A glycine, with no side chain to fill its place, leaves a shallow hollow among the charged and greasy residues of a helical surface. That surface and an adjoining loop form the site on our target, an antibiotic biosynthesis monooxygenase from Actinomycetes. All structures and binding effects here are computer predictions, not measurements.

Target sequence: MTESLPSTAVVRVAQGTFDPTRYAELAELTTRQAEYLAPAIKQLPGFIDWYAAVSPEGSIINVSVWESAEHSDQMSRLKEMVVTARGEMAEAGVTFTPIVNYPLNWNLSR

Starting design, a 75-residue minibinder: SIEREIRMALLVAINSISKEALDYLREAKKKYPKLVRKAIAKAIAELREAKKKSKSKETREYIEEVIRELAEVAR

Modelled complex:
């Protein structure tokens, strides 16, 4: 059975910037946040994939894939993410741009 | 606690004018209207002081936008 994403799939992107001298702190912070974020996100209906990454150049990105825009919008109401995690990041000096949702055009997996 | 969540949501809203943080505050106000309004009033007062001290027109305009968004929530 070929694994393919539904035609309604959406990629949700959050991007932030910070002073690069704080890279180690932010890398550690996002790793700690997985302890409470992963179980909260993983149980949401329509969840497909999640990627959190921090660049030494002073950028942070959270990318997630959902079965539909409606499923993706659940993240906007998940206070563990939009209040707690984002607030901890803001305390560490991260500034985020608005969330963007992209209709998926194509993907490739291993 | 609810007090910590409100404080964090205010920080996120100030940091990035987050729709999600502003919506959280709107929902929290339905359950804790006095607490949310008081926290917003304090944040606005602090933002006004920061605006007075700012050297940058861009920063002052940003602070004004944040104040407008928070005032809307508090209404």

Every swap is made in the binder and judged against the current lead, initially the starting design.

## Step 1: positions 9 and 24

What follows from A to Q at position 9 and Y to D at position 24? The design scores far below the lead, with no reliable pose. Both original residues rest on target V83, and Y24 also on target K79. Polar replacements may suit that greasy valine poorly, though either swap could be responsible.

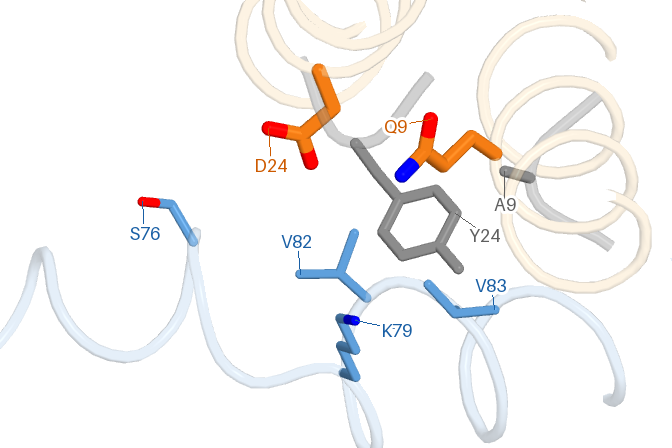
The swaps at 9 and 24 near target K79 and V83, with old side chains gray, new ones orange and target residues blue. Each close-up shows one of several predicted models, with close polar atoms joined by dashes; the discussion ignores those that don't recur across predictions.

## Step 2: positions 9 and 20

How about A to S at position 9 with E to H at position 20? The predicted loss is large, and the binder cannot be placed confidently. A9 touches target V83 from helix 1, while E20 meets target S76 and V82 from helix 2. Their effects cannot be separated.

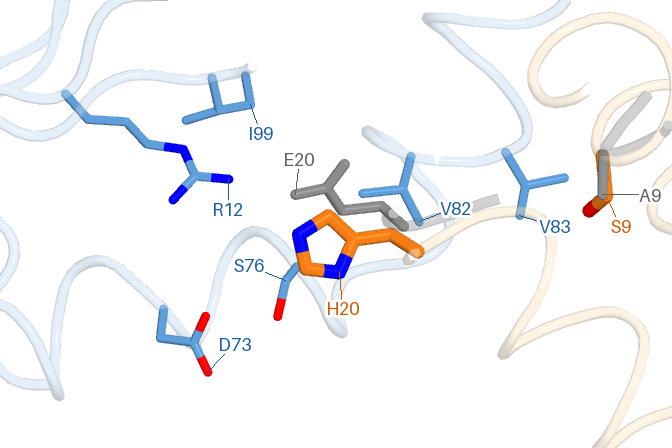
The swaps at 9 and 20 with target S76, V82 and V83.

## Step 3: position 16

What does S to E at position 16 do? The calculation is essentially indifferent, so the lead stays. Serine only grazes target R86 and F96. Glutamate forms a salt bridge with R86, perhaps gaining no more than it pays to shed water.

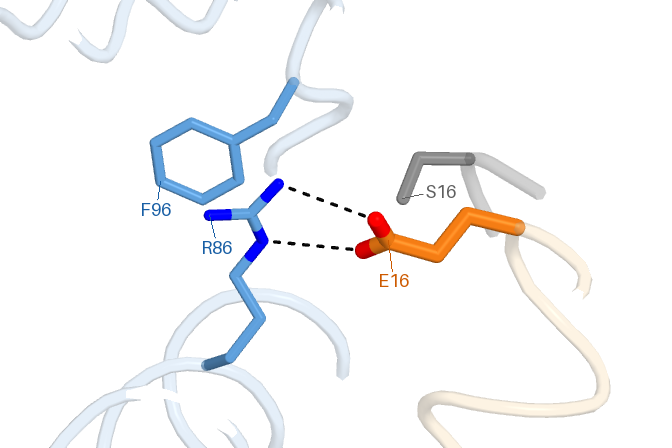
S to E at position 16 beside target R86 and F96.

## Step 4: position 8

And M to L at position 8, in helix 1? This is a predicted gain, and L8 joins the lead. Methionine lies across target V83, G87, E88 and E91, whereas leucine covers T84, G87 and E91. Its compact, less flexible side chain may fit the glycine hollow better.

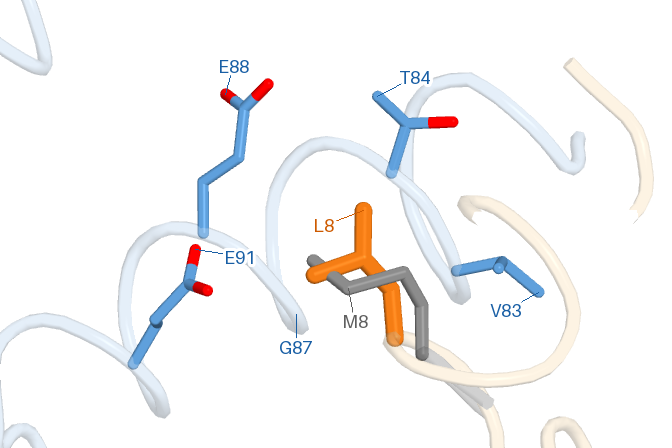
M to L at position 8 with target T84, G87 and E91.

## Step 5: positions 8 and 20

What happens with L to R at position 8 and E to I at position 20? The calculation strongly disfavors the pair and finds no dependable pose. Arginine may be too long and polar for leucine's place over target G87, but the change beside target S76 and V82 could also matter.

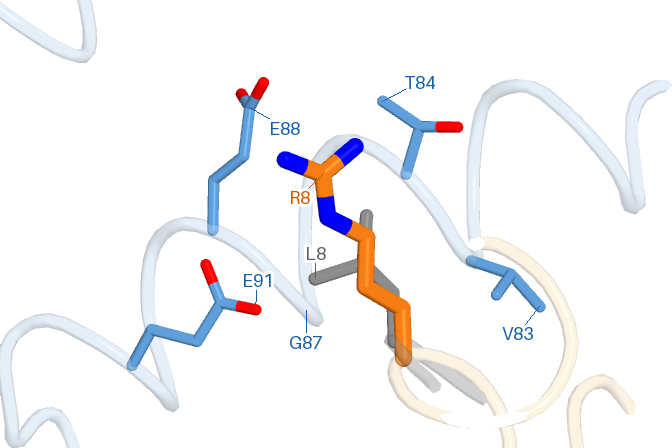
L to R at position 8 near target G87 and E91.

## Step 6: position 5

How does E to K at position 5 fare? The modelled interaction gets much weaker. E5 forms a salt bridge with target K79, while lysine turns to target E80 and T84. Binder E27 takes up K79, but binder A9 leaves target V83, suggesting that the charge reversal shifts the binder.

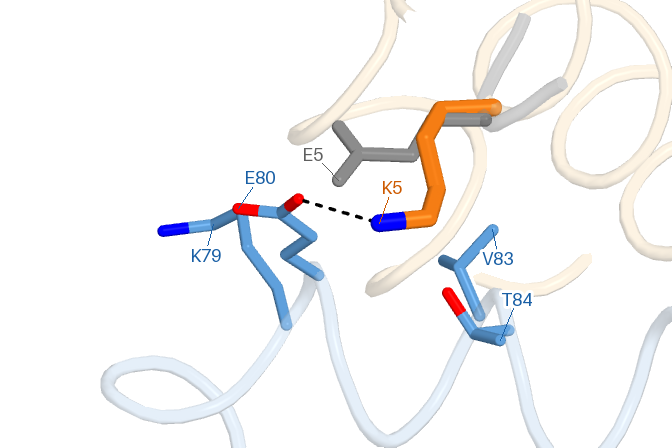
E to K at position 5 with target K79, E80 and T84.

## Step 7: positions 7 and 11

What comes of R to K at position 7 and L to Y at position 11? Together they score below the lead. Lysine preserves the salt bridge with target E91, but tyrosine keeps only E91 of leucine's partners, losing target A90. Binder A9 also leaves V83. The ring may be too bulky, though it is not tested alone.

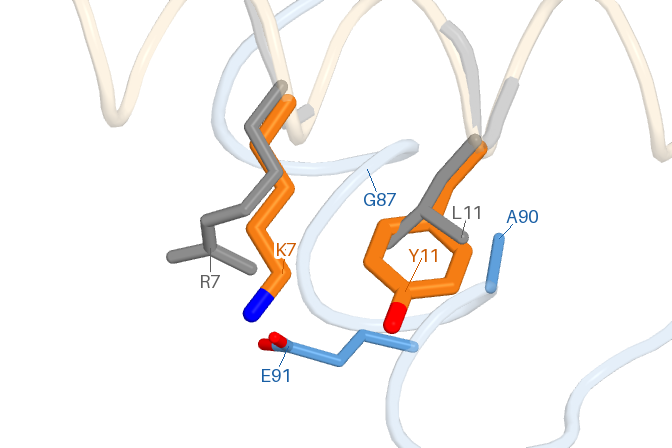
The swaps at 7 and 11 beside target A90 and E91.

## Step 8: position 7

What about R to A at position 7? The prediction hardly moves, and the lead keeps R7. Alanine gives up the salt bridge with target E91, but binder R4 switches from target E88 to E91, which may compensate.

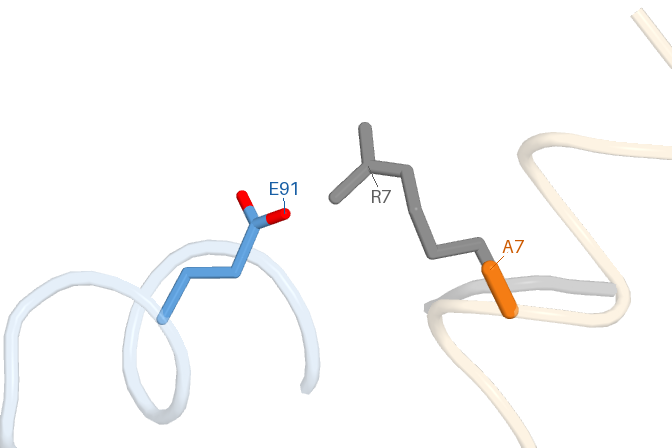
R to A at position 7 opposite target E91.

## Step 9: position 5

What is the effect of E to R at position 5? It brings a large predicted loss. Like lysine, arginine trades target K79 for E80, and binder A9 loses target V83. The repeat suggests that an acid here helps hold the helix in register.

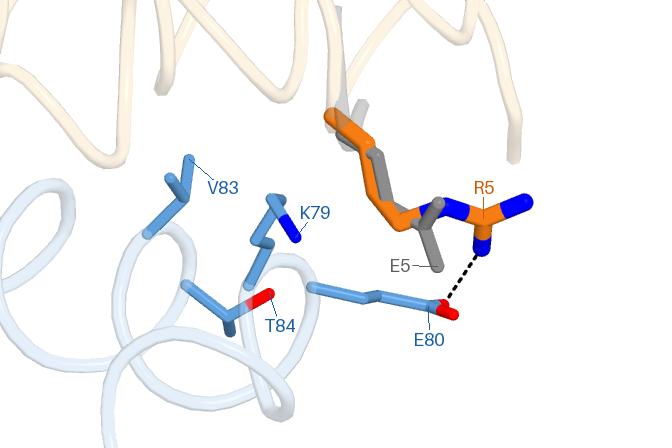
E to R at position 5 with target K79 and E80.

## Step 10: position 15

How is N to D at position 15 received? The calculation disfavors it. Asparagine sits against target A90, while aspartate pairs with target R86 instead. The new salt bridge apparently does not repay leaving that spot at the end of the target helix.

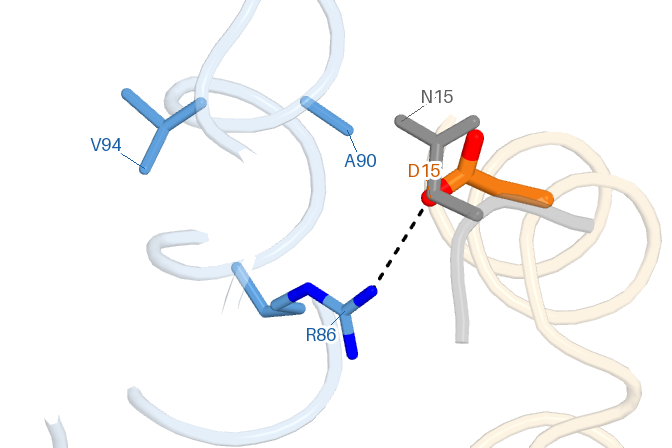
N to D at position 15 with target R86, A90 and V94.

## Step 11: positions 8 and 9

What do L to F at position 8 and A to I at position 9 produce? The design falls far below the lead in the calculation, and its pose is uncertain. Both swaps add bulk where helix 1 lies against target V83 and G87, so crowding by either is plausible.

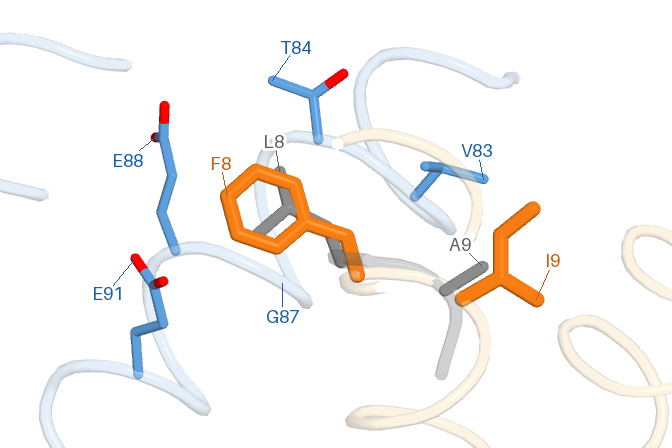
The swaps at 8 and 9 facing target V83 and G87.

## Step 12: positions 15 and 16

What of N to K at position 15 with S to E at position 16? The modelled interaction gets stronger, and both swaps enter the lead. Lysine keeps asparagine's contact with target A90 and hydrogen bonds to the backbone of A90 and V94, presumably through their carbonyl oxygens. E16 lies along target R86 in a salt bridge. Since E16 alone was neutral in step 3, the gain probably needs the lysine.

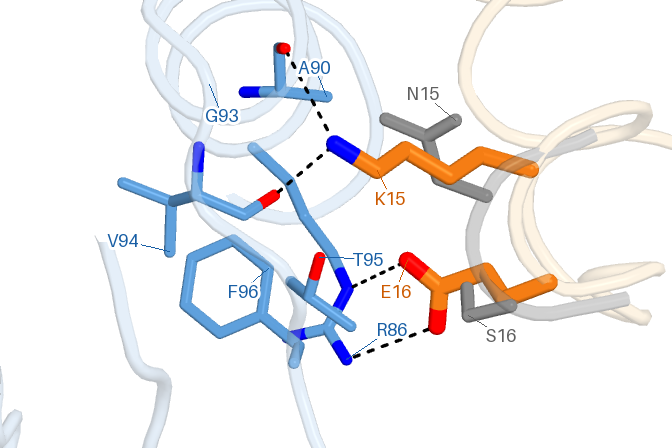
The swaps at 15 and 16 with target R86, A90 and V94.

## Step 13: positions 15 and 16

Where do K to A at position 15 and E to Y at position 16 take the design? They give a large predicted loss. Alanine cannot reach the target backbone that lysine held. Tyrosine finds the backbone of target F96 but gives up the salt bridge with R86. Either loss may contribute.

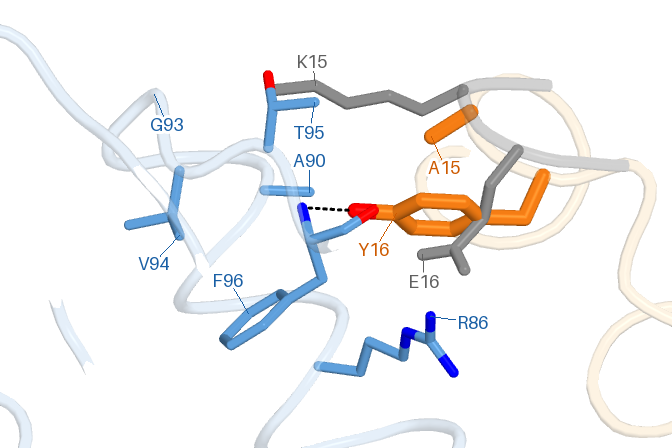
The swaps at 15 and 16 with target R86, V94 and F96.

## Step 14: position 15

How does K to M at position 15 compare? It scores below the lead. Methionine is similarly long and still touches target A90, but cannot donate hydrogen bonds to the backbone of A90 and V94. That points to lysine's charged tip as the useful part.

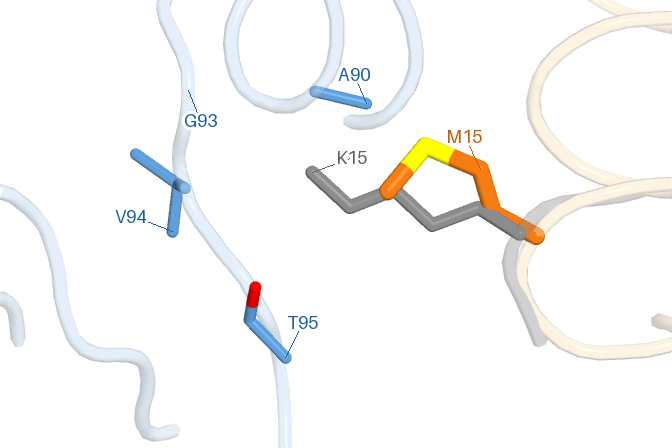
K to M at position 15 near target A90 and V94.

## Step 15: positions 11 and 24

What results from L to H at position 11 and Y to W at position 24? The pair is heavily disfavored by the calculation. Histidine hydrogen bonds to target E91 but loses A90, and binder K15 slips from the backbone of target V94. Tryptophan keeps tyrosine's contacts with target K79 and V83, so suspicion leans toward histidine, without proof.

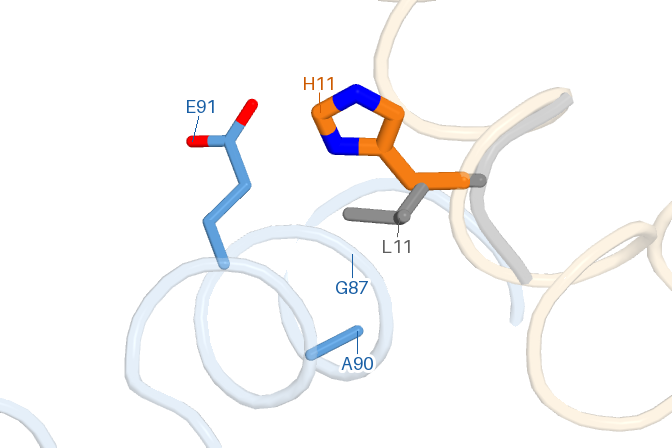
L to H at position 11 beside target A90 and E91.

## Step 16: positions 7 and 8

And R to V at position 7 with L to E at position 8? The design scores far lower, with no trustworthy pose. R7's salt bridge with target E91 was dispensable in step 8, so the likelier cause is an acid replacing leucine near target E88 and E91.

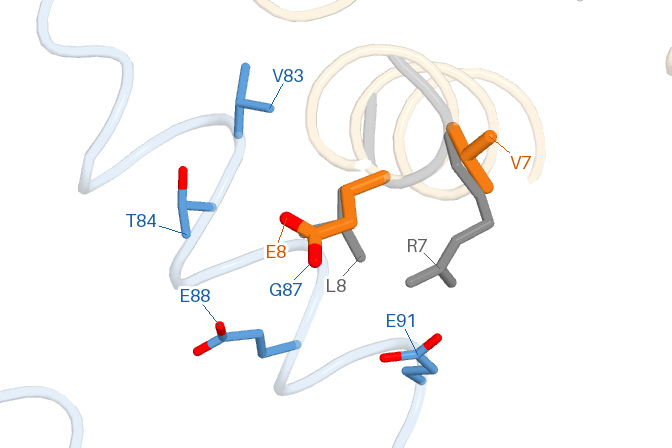
The swaps at 7 and 8, laid onto the earlier design's pose, with target G87, E88 and E91.

## Step 17: position 20

What does E to S at position 20 bring? The predicted result is about level, and the lead is unchanged. Serine keeps the contact with target V82 and replaces packing against target S76 with a hydrogen bond to its backbone, apparently an even trade.

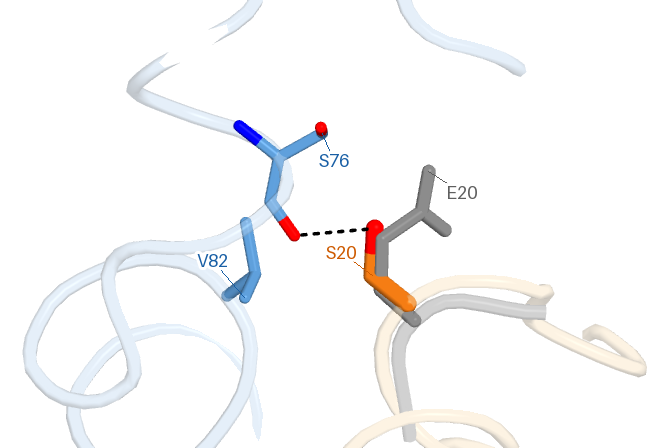
E to S at position 20 with target S76 and V82.

## Step 18: positions 17 and 20

What if I to N at position 17 accompanies E to S at position 20? The calculation favors this pair, and both are carried forward. S20 behaves as in step 17, and binder L8 shifts from target T84 toward E91. Position 17, in the binder's loop, makes no lasting target contact before or after. N17 seems to matter, alone or with S20, but the contacts do not show why.

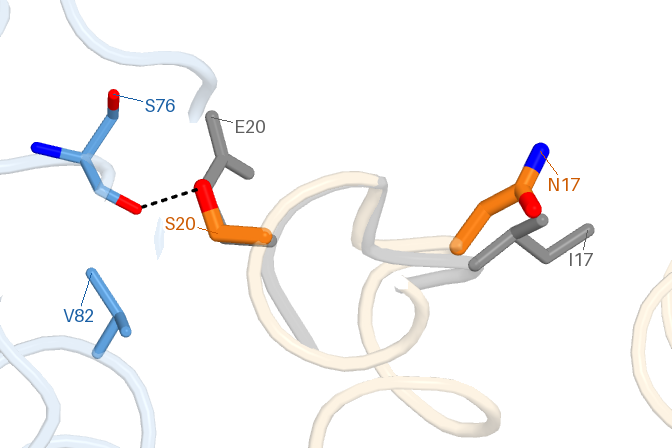
The swaps at 17 and 20 with target S76 and V82.

## Step 19: positions 4 and 12

How do R to N at position 4 and V to Y at position 12 turn out? The modelled interaction weakens sharply. Asparagine loses the salt bridge with target E88. Tyrosine keeps valine's contact with target R86, hydrogen bonds to it and reaches V82, but binder L11 loses target A90, and K15 its bond to that backbone. The ring may prop the helix away, though both swaps remain suspects.

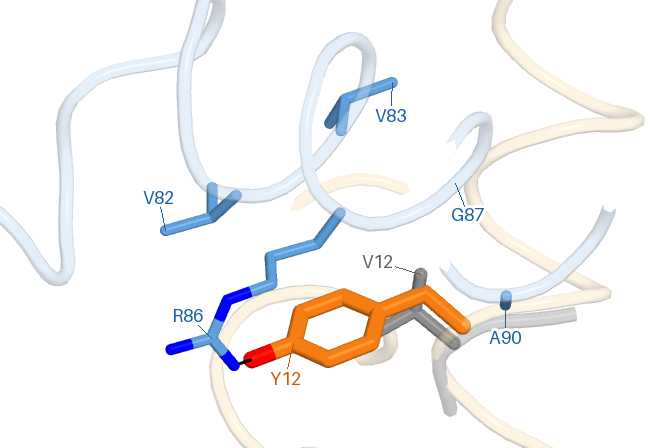
V to Y at position 12 with target V82, R86 and A90.

## What this target wants

The best design comes from step 18 and scores far above the start, with a confidently predicted interface. It carries the new residues L8, K15, E16, N17 and S20.

Final design: SIEREIRLALLVAIKENSKSALDYLREAKKKYPKLVRKAIAKAIAELREAKKKSKSKETREYIEEVIRELAEVAR

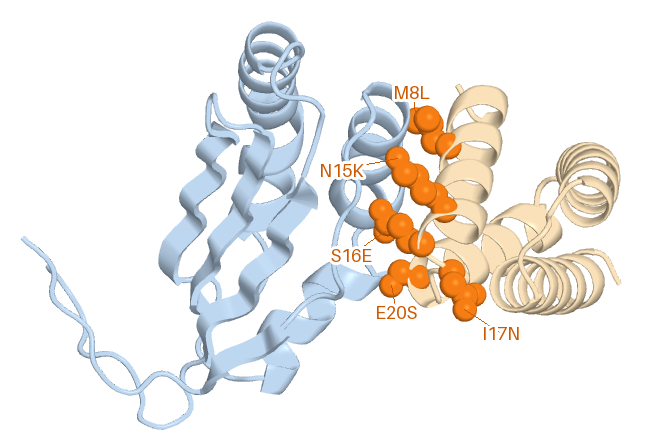
The final complex, target pale blue and binder pale orange, with side chains that differ from the start as orange spheres.

The predictions favor a compact nonpolar face on helix 1: binder L8 over target G87, A9 on V83, L11 on A90 and V12 on R86. Designs with bulkier or more polar residues there all fare worse, although those swaps always come in pairs.

Around that face, the clearest predicted preferences are an acid at binder position 5 for target K79, and lysine at 15 for the backbone of target A90 and V94. Binder R4 and E16 pair with target E88 and R86, while R7 is replaceable. From helix 2, Y24 covers target K79 and V83, and S20 is favored in company with loop residue N17.

The calculations argue against a positive charge at 5 and against aspartate or methionine at 15. They also caution against adding a salt bridge at the expense of existing packing.